Researcher: How does a small helical protein cover a greasy patch when charged side chains and exposed backbone line its edges? That is the problem posed by this site on a STAS domain-containing protein from Cytophagales.

The target sequence is: MKSFTDIIRRQFNLLLSVFTFGESENENNEEITISNNCSGNMDTVGDVQYLYLTIQGVLDPDEFEKIMEWGLEKISKGNINIIINSSDLRAMPGQSIKYMEEEWLPNALKENIKLIVFIRPKDLFGYISLESISKRYPIINYKFVPSLLDAQLEILKAN

The starting minibinder, of 63 residues, is: DFLRRNFPGELRVIRDAVVKFVRRKGMSDEELDEILDEVIEILRAPPDEAEERIRRLRERLHA

Backbone model:
């Protein structure tokens, strides 16, 4: 049986979707589209800026590396809040996992990143892929959350 | 009151989203206030009524 809090949070999520529809066409934010499966933009919640990355489907390692390298460029400019929308991620190739563990995360740590918020995959294999990465670098605070609302709440809490 | 005490972060997130939407659409301050008031009324409504009102709001704002 759903709690009263769960019922109210569902309503917040539905309302949030009403007001964020079409946000990807924002003229004032830096953005990039590598493919249908890999894209990113800068965004805000309250007065807090964050890097928003979308990864979905079965990732192509080259596309993934391109979007994550774009993300590193934004991090190096002082944007240390990250949301990775992986809700539709189905699979992460071993090459991409290795890239994250051996290249991306070490470089992100040099830029003093402390929080990565994943909107967690609905697909089990997508989730397992990301979870393996988190266990490699436990000094980074990883949050796996079910929705954009929860991801934005985590960003607000950290700042 | 109840929402502010129990869902302060959620209210902050949704208010921010409404403000950004209104600015993106070039809507007036009066329209912003009306939408914020409606959002609060929806959150206070019984769940079945709230979901119906959200659907109608979506249709109105994206017509």
């Amino acid at each position: 049986m759903k709690s009263f809090t769960d019922i109210i949070r569902r309503q917040f999520n539905l309302l949030l979707s009403v007001f964020t529809f079409g946000e990807s066409e924002n003229e004032n934010n830096e953005e990039i589209t590598i493919s249908n499966n890999c894209s990113g933009n800068m965004d805000t919640v309250g007065d807090v800026q964050y890097l928003y990355l979308t990864i979905q489907g079965v990732l192509d390692p080259d596309e993934f590396e391109k979007i994550m390298e774009w993300g590193l460029e934004k991090i190096s400019k002082g944007n240390i809040n990250i949301i990775i929308n992986s809700s539709d991620l189905r699979a992460m190739p071993g090459q991409s996992i290795k890239y994250m563990e051996e290249e991306w995360l070490p470089n992100a740590l040099k830029e003093n990143i402390k929080l990565i918020v994943f909107i967690r995959p609905k697909d089990l294999f997508g989730y397992i892929s990301l979870e393996s990465i988190s266990k490699r670098y436990p000094i980074i605070n990883y949050k796996f959350v079910p929705s954009l609302l929860d991801a934005q709440l985590e960003i607000l809490k950290a700042n | 009151d109840f929402l502010r005490r129990n869902f302060p972060g959620e209210l902050r997130v949704i208010r921010d989203a409404v403000v950004k939407f209104v600015r993106r659409k070039g809507m007036s301050d009066e329209e912003l206030d009306e939408i914020l008031d409606e959002v609060i009324e929806i959150l206070r409504a019984p769940p079945d009524e709230a979901e119906e009102r959200i659907r109608r709001l979506r249709e109105r704002l994206h017509a």

Modeller: The site is mostly helical, with a short stretch of strand and loop beside it. All the structures and changes in binding discussed here are computed predictions, and no measurement confirms them. Each candidate is compared with the parent sequence, meaning the best design up to that point.

Researcher: What happens with A17F and F21I in the binder's second helix?

Modeller: That candidate is much less likely to bind, by the model. Binder A17 only grazes target L16 and F19, while binder F21 rests against target F19. The candidate cannot be placed reliably, so crowding at 17 and lost aromatic contact at 21 are both only possibilities.

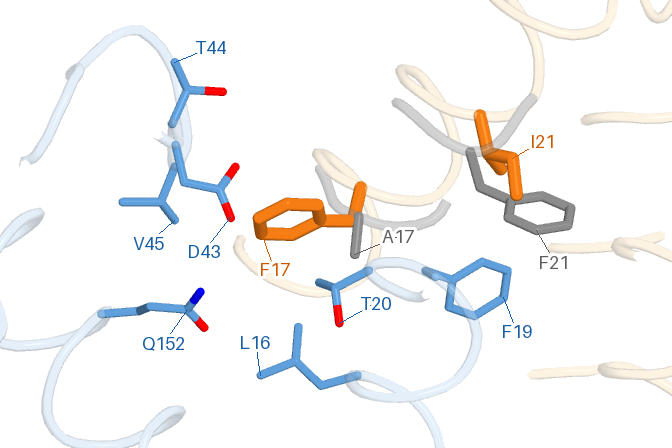
Binder mutations A17F and F21I near target L16, F19 and T20, with old side chains in gray, new ones in orange and target residues in blue. Only one of the repeated predictions is pictured each time, with dashes for its possible hydrogen bonds; the description keeps to bonds found in a majority of the models.

Researcher: And R58Q, in the fourth helix?

Modeller: The calculation sees little difference, and the parent sequence stays. Glutamine keeps the arginine's contact with target V18 but drops its hydrogen bond to target S17. Binder K20 also loses a salt bridge to target E23. Neither link appears essential.

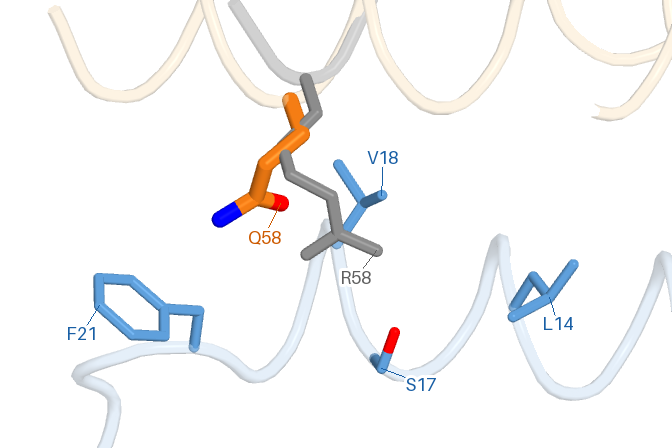
Binder R58Q beside target L14, S17, V18 and F21.

Researcher: What about R12F with A17Q, both in the second helix?

Modeller: The pair is favored by the calculation and becomes the parent sequence. Binder F12 keeps the arginine's contact with target L156 and adds target G46. Where alanine made little contact, binder Q17 lies against target L16 and T20 and hydrogen-bonds to the backbone of target T44. Binder K20 gives up salt bridges to target E23 and D43 while gaining a hydrogen bond to the target's G46 backbone. A ring suits a leucine neighbour and an amide suits exposed backbone, but the credit cannot be divided.

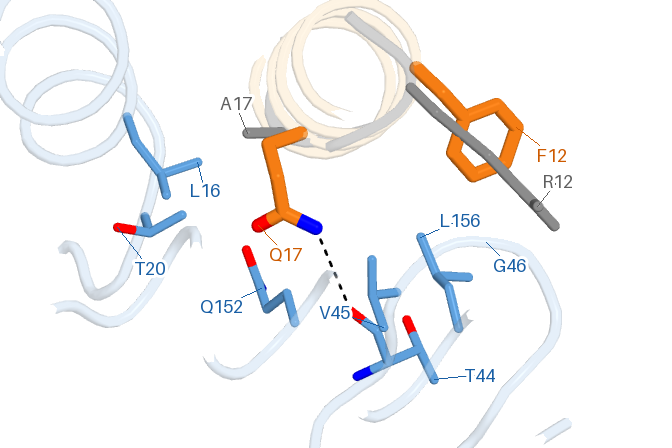
Binder R12F and A17Q with target L16, T20, T44, G46 and L156.

Researcher: How does G9S fare, near the start of that helix?

Modeller: By the model it is more likely to bind, so it is carried forward. Glycine and serine both just brush target L153, and the contacts do not explain the gain. Serine may steady the helix, being less flexible than glycine.

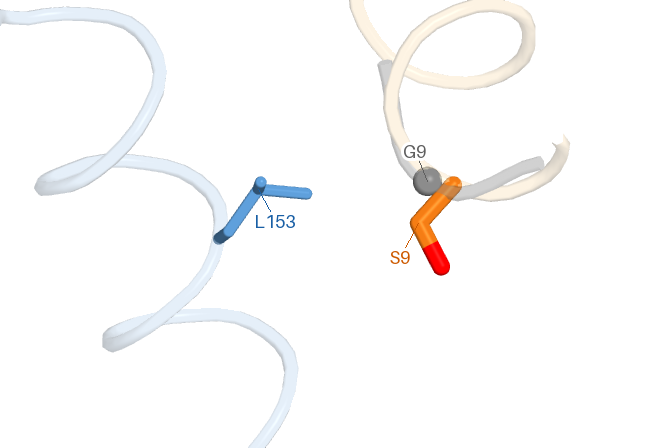
Binder G9S next to target L153.

Researcher: What does R24E do at the helix's other end?

Modeller: It is strongly disfavored by the calculation. Binder R24 donates a hydrogen bond to the backbone of target F19, and no dependable complex emerges for the candidate. Glutamate cannot donate that bond, and its charge is probably unwelcome near target E23.

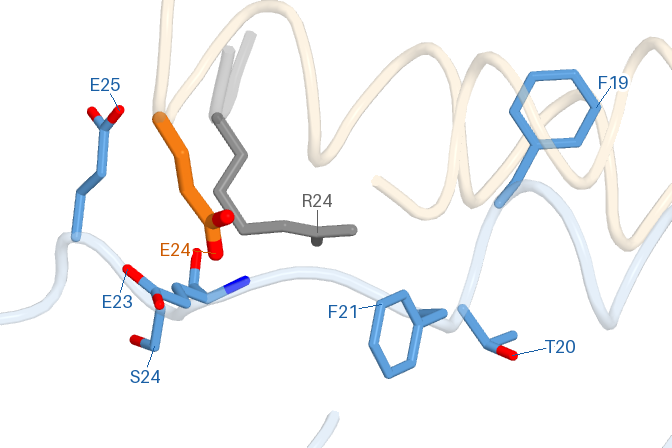
Binder R24E, laid onto the parent sequence's pose, near target F19, E23 and E25.

Researcher: Suppose we combine N6D in the first helix with E51D and L61F in the fourth.

Modeller: The calculation favors this candidate, and all three mutations join the parent sequence. Binder D51 keeps the glutamate's salt bridge to target R10 and trades contact with target L14 for a hydrogen bond to target Q11. Binder F61 meets target F19 as leucine did, now with an aromatic ring. Position 6 has no lasting target contact either way. Binder F2, L3 and H62 also gain contacts with target I8, F12 and V18, respectively. No mutation is isolated, so the gain belongs to the set.

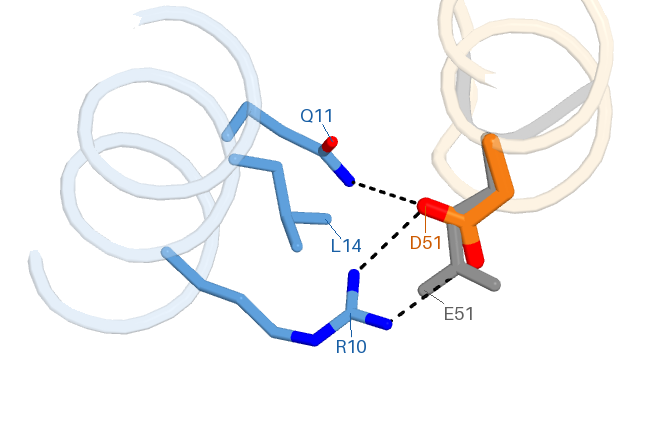
Binder E51D with target R10, Q11 and L14.

Researcher: And F2M, F7W and E10K, around the binder's first loop?

Modeller: Together they make binding far less likely, by the model. Binder M2 lets go of target F4 and I8, while binder W7 keeps target I8 and F12 but loses T5. Binder K10 forfeits the salt bridge to target R9, bringing like charges together. Binder I14 also loses target L15, so the disturbance seems to spread.

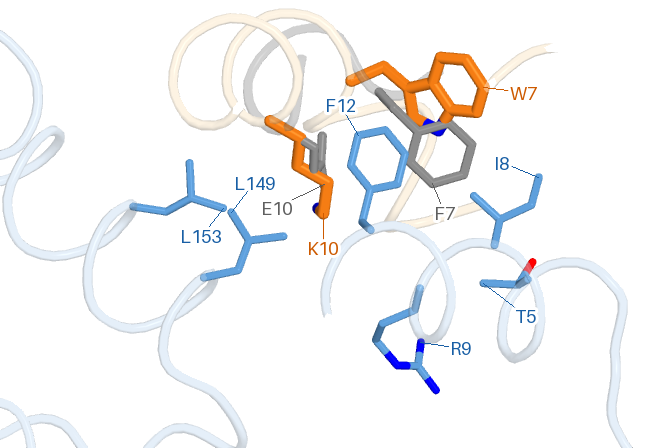
Binder F7W and E10K among target T5, I8, R9, F12 and L149.

Researcher: What of F7M with Q17S?

Modeller: The calculation strongly disfavors them. Binder M7 retains target I8 and F12 but misses T5. Binder S17 only skims target L16, F19 and T20, without glutamine's bond to the target's T44 backbone. Serine is probably too short, though either mutation could be responsible.

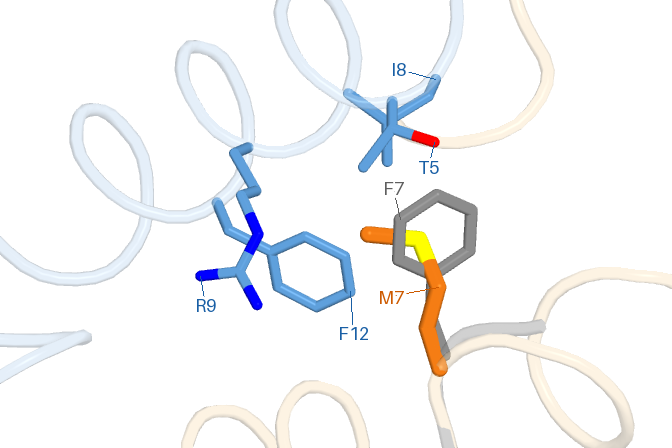
Binder F7M with target T5, I8, R9 and F12.

Researcher: How about I14K alone, midway along the second helix?

Modeller: It is far less likely to bind, by the model, which finds no convincing arrangement for it. Binder I14 nestles among target F12, L15 and L16. Lysine would put a charge into that hydrophobic cluster, presumably at a high cost in lost hydration.

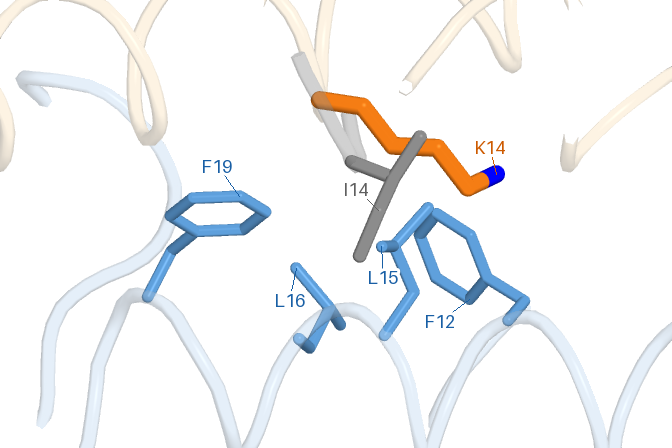
Binder I14K facing target F12, L15, L16 and F19.

Researcher: And I14T together with F2Y?

Modeller: This pair is heavily disfavored by the calculation, and its position on the target is uncertain. Threonine is smaller and more polar than isoleucine, so it plausibly fits poorly among target F12, L15 and L16. But tyrosine also adds a hydroxyl to the binder ring that touches target F4 and I8, and may contribute.

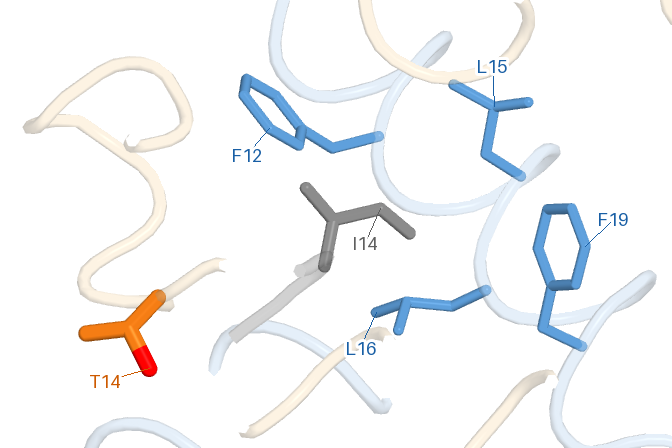
Binder I14T, laid onto the parent sequence's pose, by target F12, L15, L16 and F19.

Researcher: What comes of F12Q, V13I and Q17R in the second helix?

Modeller: By the model, binding becomes much less likely. Binder Q12 loses the ring's contact with target L156 and hardly reaches target G46. Binder I13 keeps valine's partners and adds target V45 and L156. Binder R17 exchanges the bond to the target's T44 backbone for a salt bridge to target D43. The new contacts apparently do not compensate, though the culprit is unresolved.

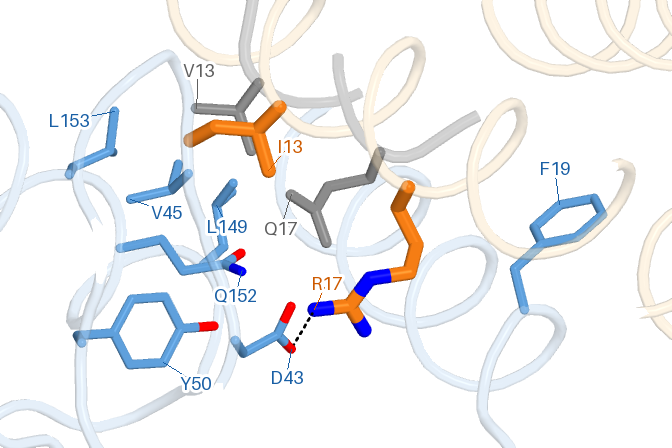
Binder V13I and Q17R with target F19, D43, V45, L149, Q152 and L153.

Researcher: Consider F2Y, F12Y and D16E, which each keep the side chain's general type.

Modeller: They are sharply disfavored by the calculation. Binder Y2 holds target F4 but loses I8, while binder Y12 keeps the phenylalanine's partners. Binder D16 touches target V45 and hydrogen-bonds to the target's G46 backbone, whereas E16 merely touches G46. Binder K20 loses its bond to that backbone too. Length may matter at 16 even with the charge unchanged, although the tyrosines prevent a firm conclusion.

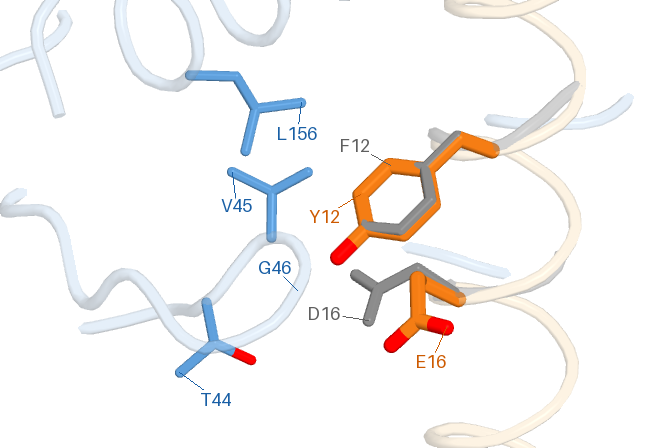
Binder F12Y and D16E beside target T44, V45, G46 and L156.

Researcher: What does D16R do by itself?

Modeller: It leaves the binder far less likely to bind, by the model. Arginine abandons target V45 and G46 and hydrogen-bonds to the backbone of target K157 instead. Binder L3 and F7 lose target F12, and binder E10 loses target L149. The short aspartate seems to help hold the whole binder in register.

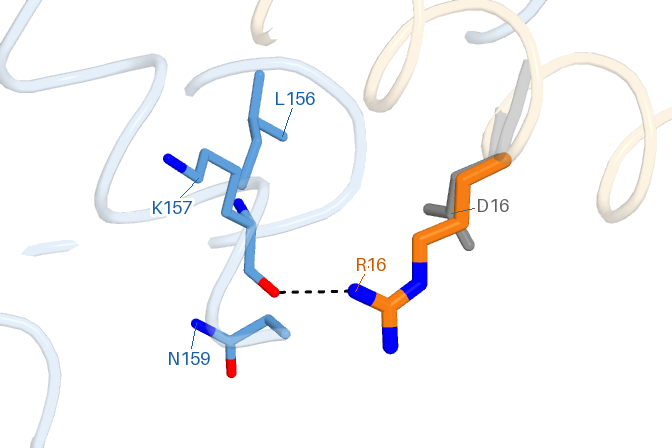
Binder D16R near target L156, K157 and N159, with the old binder laid onto the new pose.

Researcher: And K20Q and R24W in the second helix, with L57I in the fourth?

Modeller: The calculation weighs heavily against them and yields no trustworthy complex. In the parent sequence, binder K20 hydrogen-bonds to target T44 and the G46 backbone, binder R24 now forms a salt bridge with target E23, and binder L57 touches target F19. Removing positive charges beside an acidic edge is a plausible cause, but the changed shape at 57 could also matter.

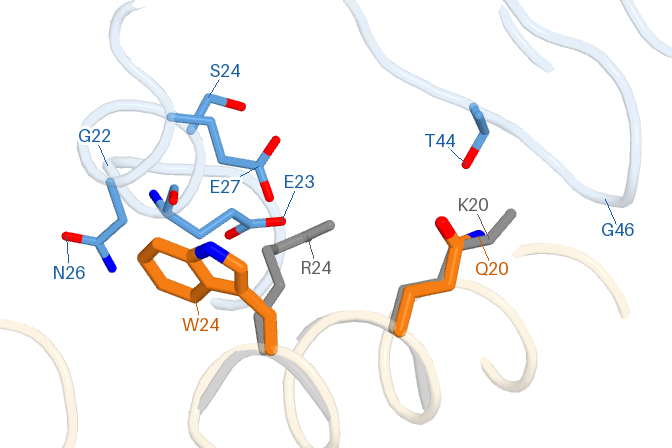
Binder K20Q and R24W, laid onto the parent sequence's pose, near target E23, T44 and G46.

Researcher: How do F2L, L11Y and L57A fare, spread over three helices?

Modeller: The candidate is less likely to bind, by the model. Binder L2 no longer holds target F4 and I8, binder Y11 only grazes target F12 where leucine sat snugly, and binder A57 leaves target F19, just brushing V18. Each change thins the hydrophobic contact, which probably accounts for the decline.

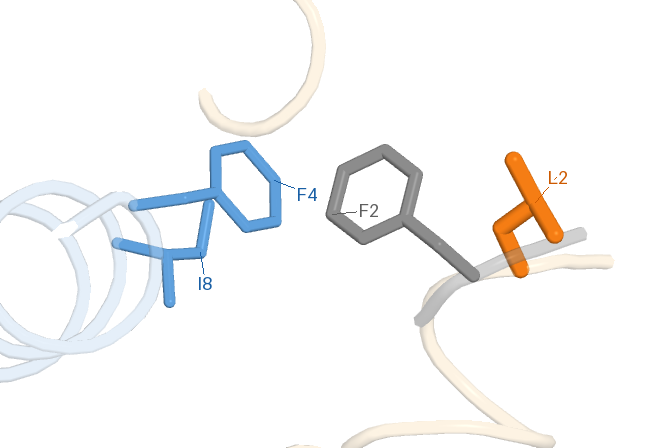
Binder F2L with target F4 and I8.

Researcher: What about E10Q with L43V, the latter in the third helix?

Modeller: That combination is strongly disfavored by the calculation. Binder Q10 still touches target F12 and L149 but cannot form the salt bridge to target R9. The shorter binder V43 keeps target F12 and gains I8, while losing Q11 and L15. Either the missing charge or the shortened reach could explain the result.

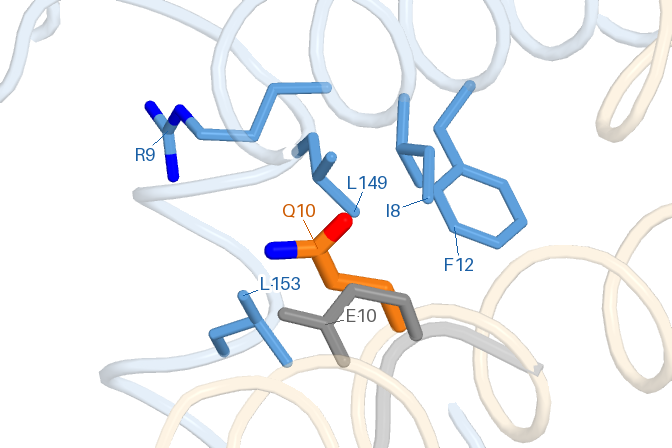
Binder E10Q among target I8, R9, F12, L149 and L153.

Researcher: And L11E paired with D16R?

Modeller: By the model it is much less likely to bind, with no well-defined placement. Binder E11 would set a charge against target F12 where leucine was, and binder R16 replaces the aspartate bonded to the target's G46 backbone. D16R is already strongly disfavored alone, so this says little about L11E.

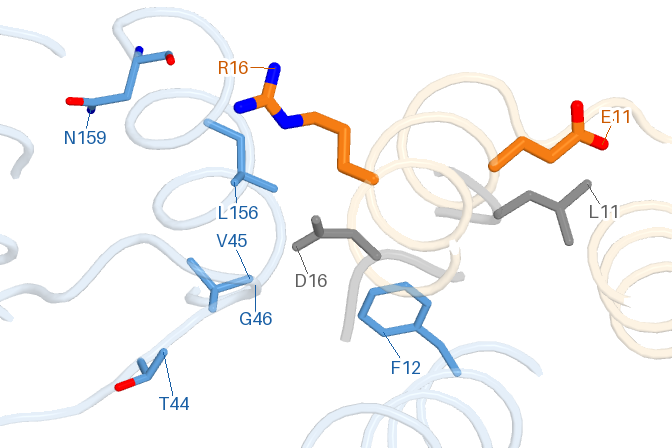
Binder L11E and D16R with target F12, V45, G46 and L156.

Researcher: What does A50S do in the fourth helix?

Modeller: The calculation rates it about level, so the parent sequence is kept. Binder A50 rests against target Q11, and serine hydrogen-bonds to it instead. The new bond may only repay the cost of taking those polar groups from water.

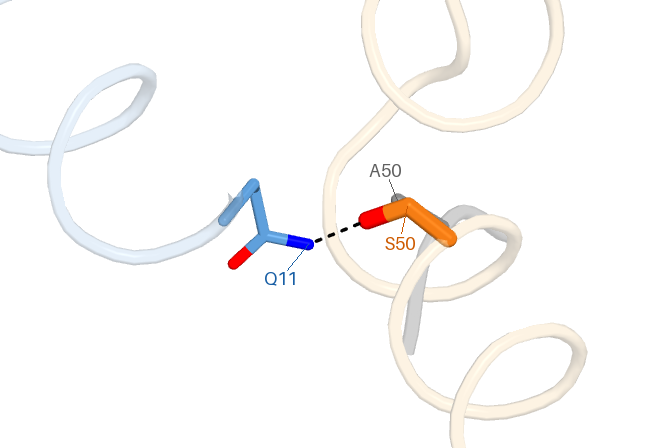
Binder A50S beside target Q11.

Researcher: Which design comes out best overall?

Modeller: The one carrying N6D, G9S, R12F, A17Q, E51D and L61F. By the model it is far more likely to bind than the starting design, and its interface is predicted with confidence.

Its sequence is: DFLRRDFPSELFVIRDQVVKFVRRKGMSDEELDEILDEVIEILRAPPDEADERIRRLRERFHA

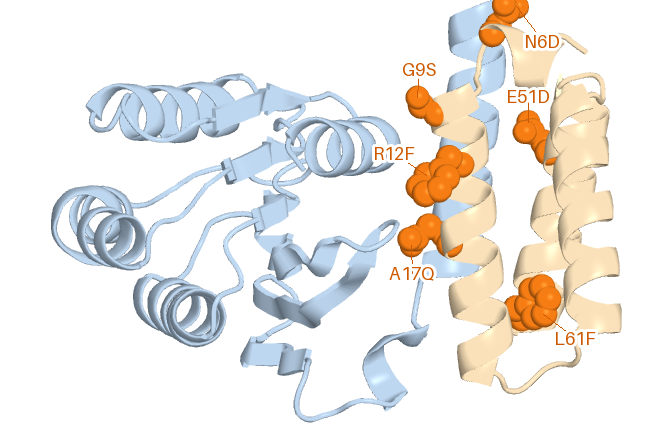
The final complex, with the target in pale blue, the binder in pale orange and side chains that differ from the start as orange spheres.

Researcher: So what does this target want from a binder?

Modeller: The predictions favor a broad hydrophobic cover over the target's N-terminal helix. Binder I14 sits among target F12, L15 and L16, supported by binder L11, V13 and L43. Binder V18, F21, I35, V39, L57 and F61 surround target F19. Binder phenylalanines at 2 and 7 cover target I8, and another at 12 meets target L156.

At the edges, the predictions favor polar groups of matching charge and reach: binder E10 for target R9, D51 for target R10, and R24 for target E23. Along target T44 to G46, they favor a short aspartate at binder position 16, glutamine at 17 and lysine at 20. Binder positions 50 and 58 tolerate the polar replacements tried, and serine is preferred to glycine at 9.

The clearest things to avoid, each from a single mutation, are lysine at binder position 14, arginine at 16 and glutamate at 24. Replacing binder F2, F7 or E10 also looks risky, although that evidence comes only from combinations.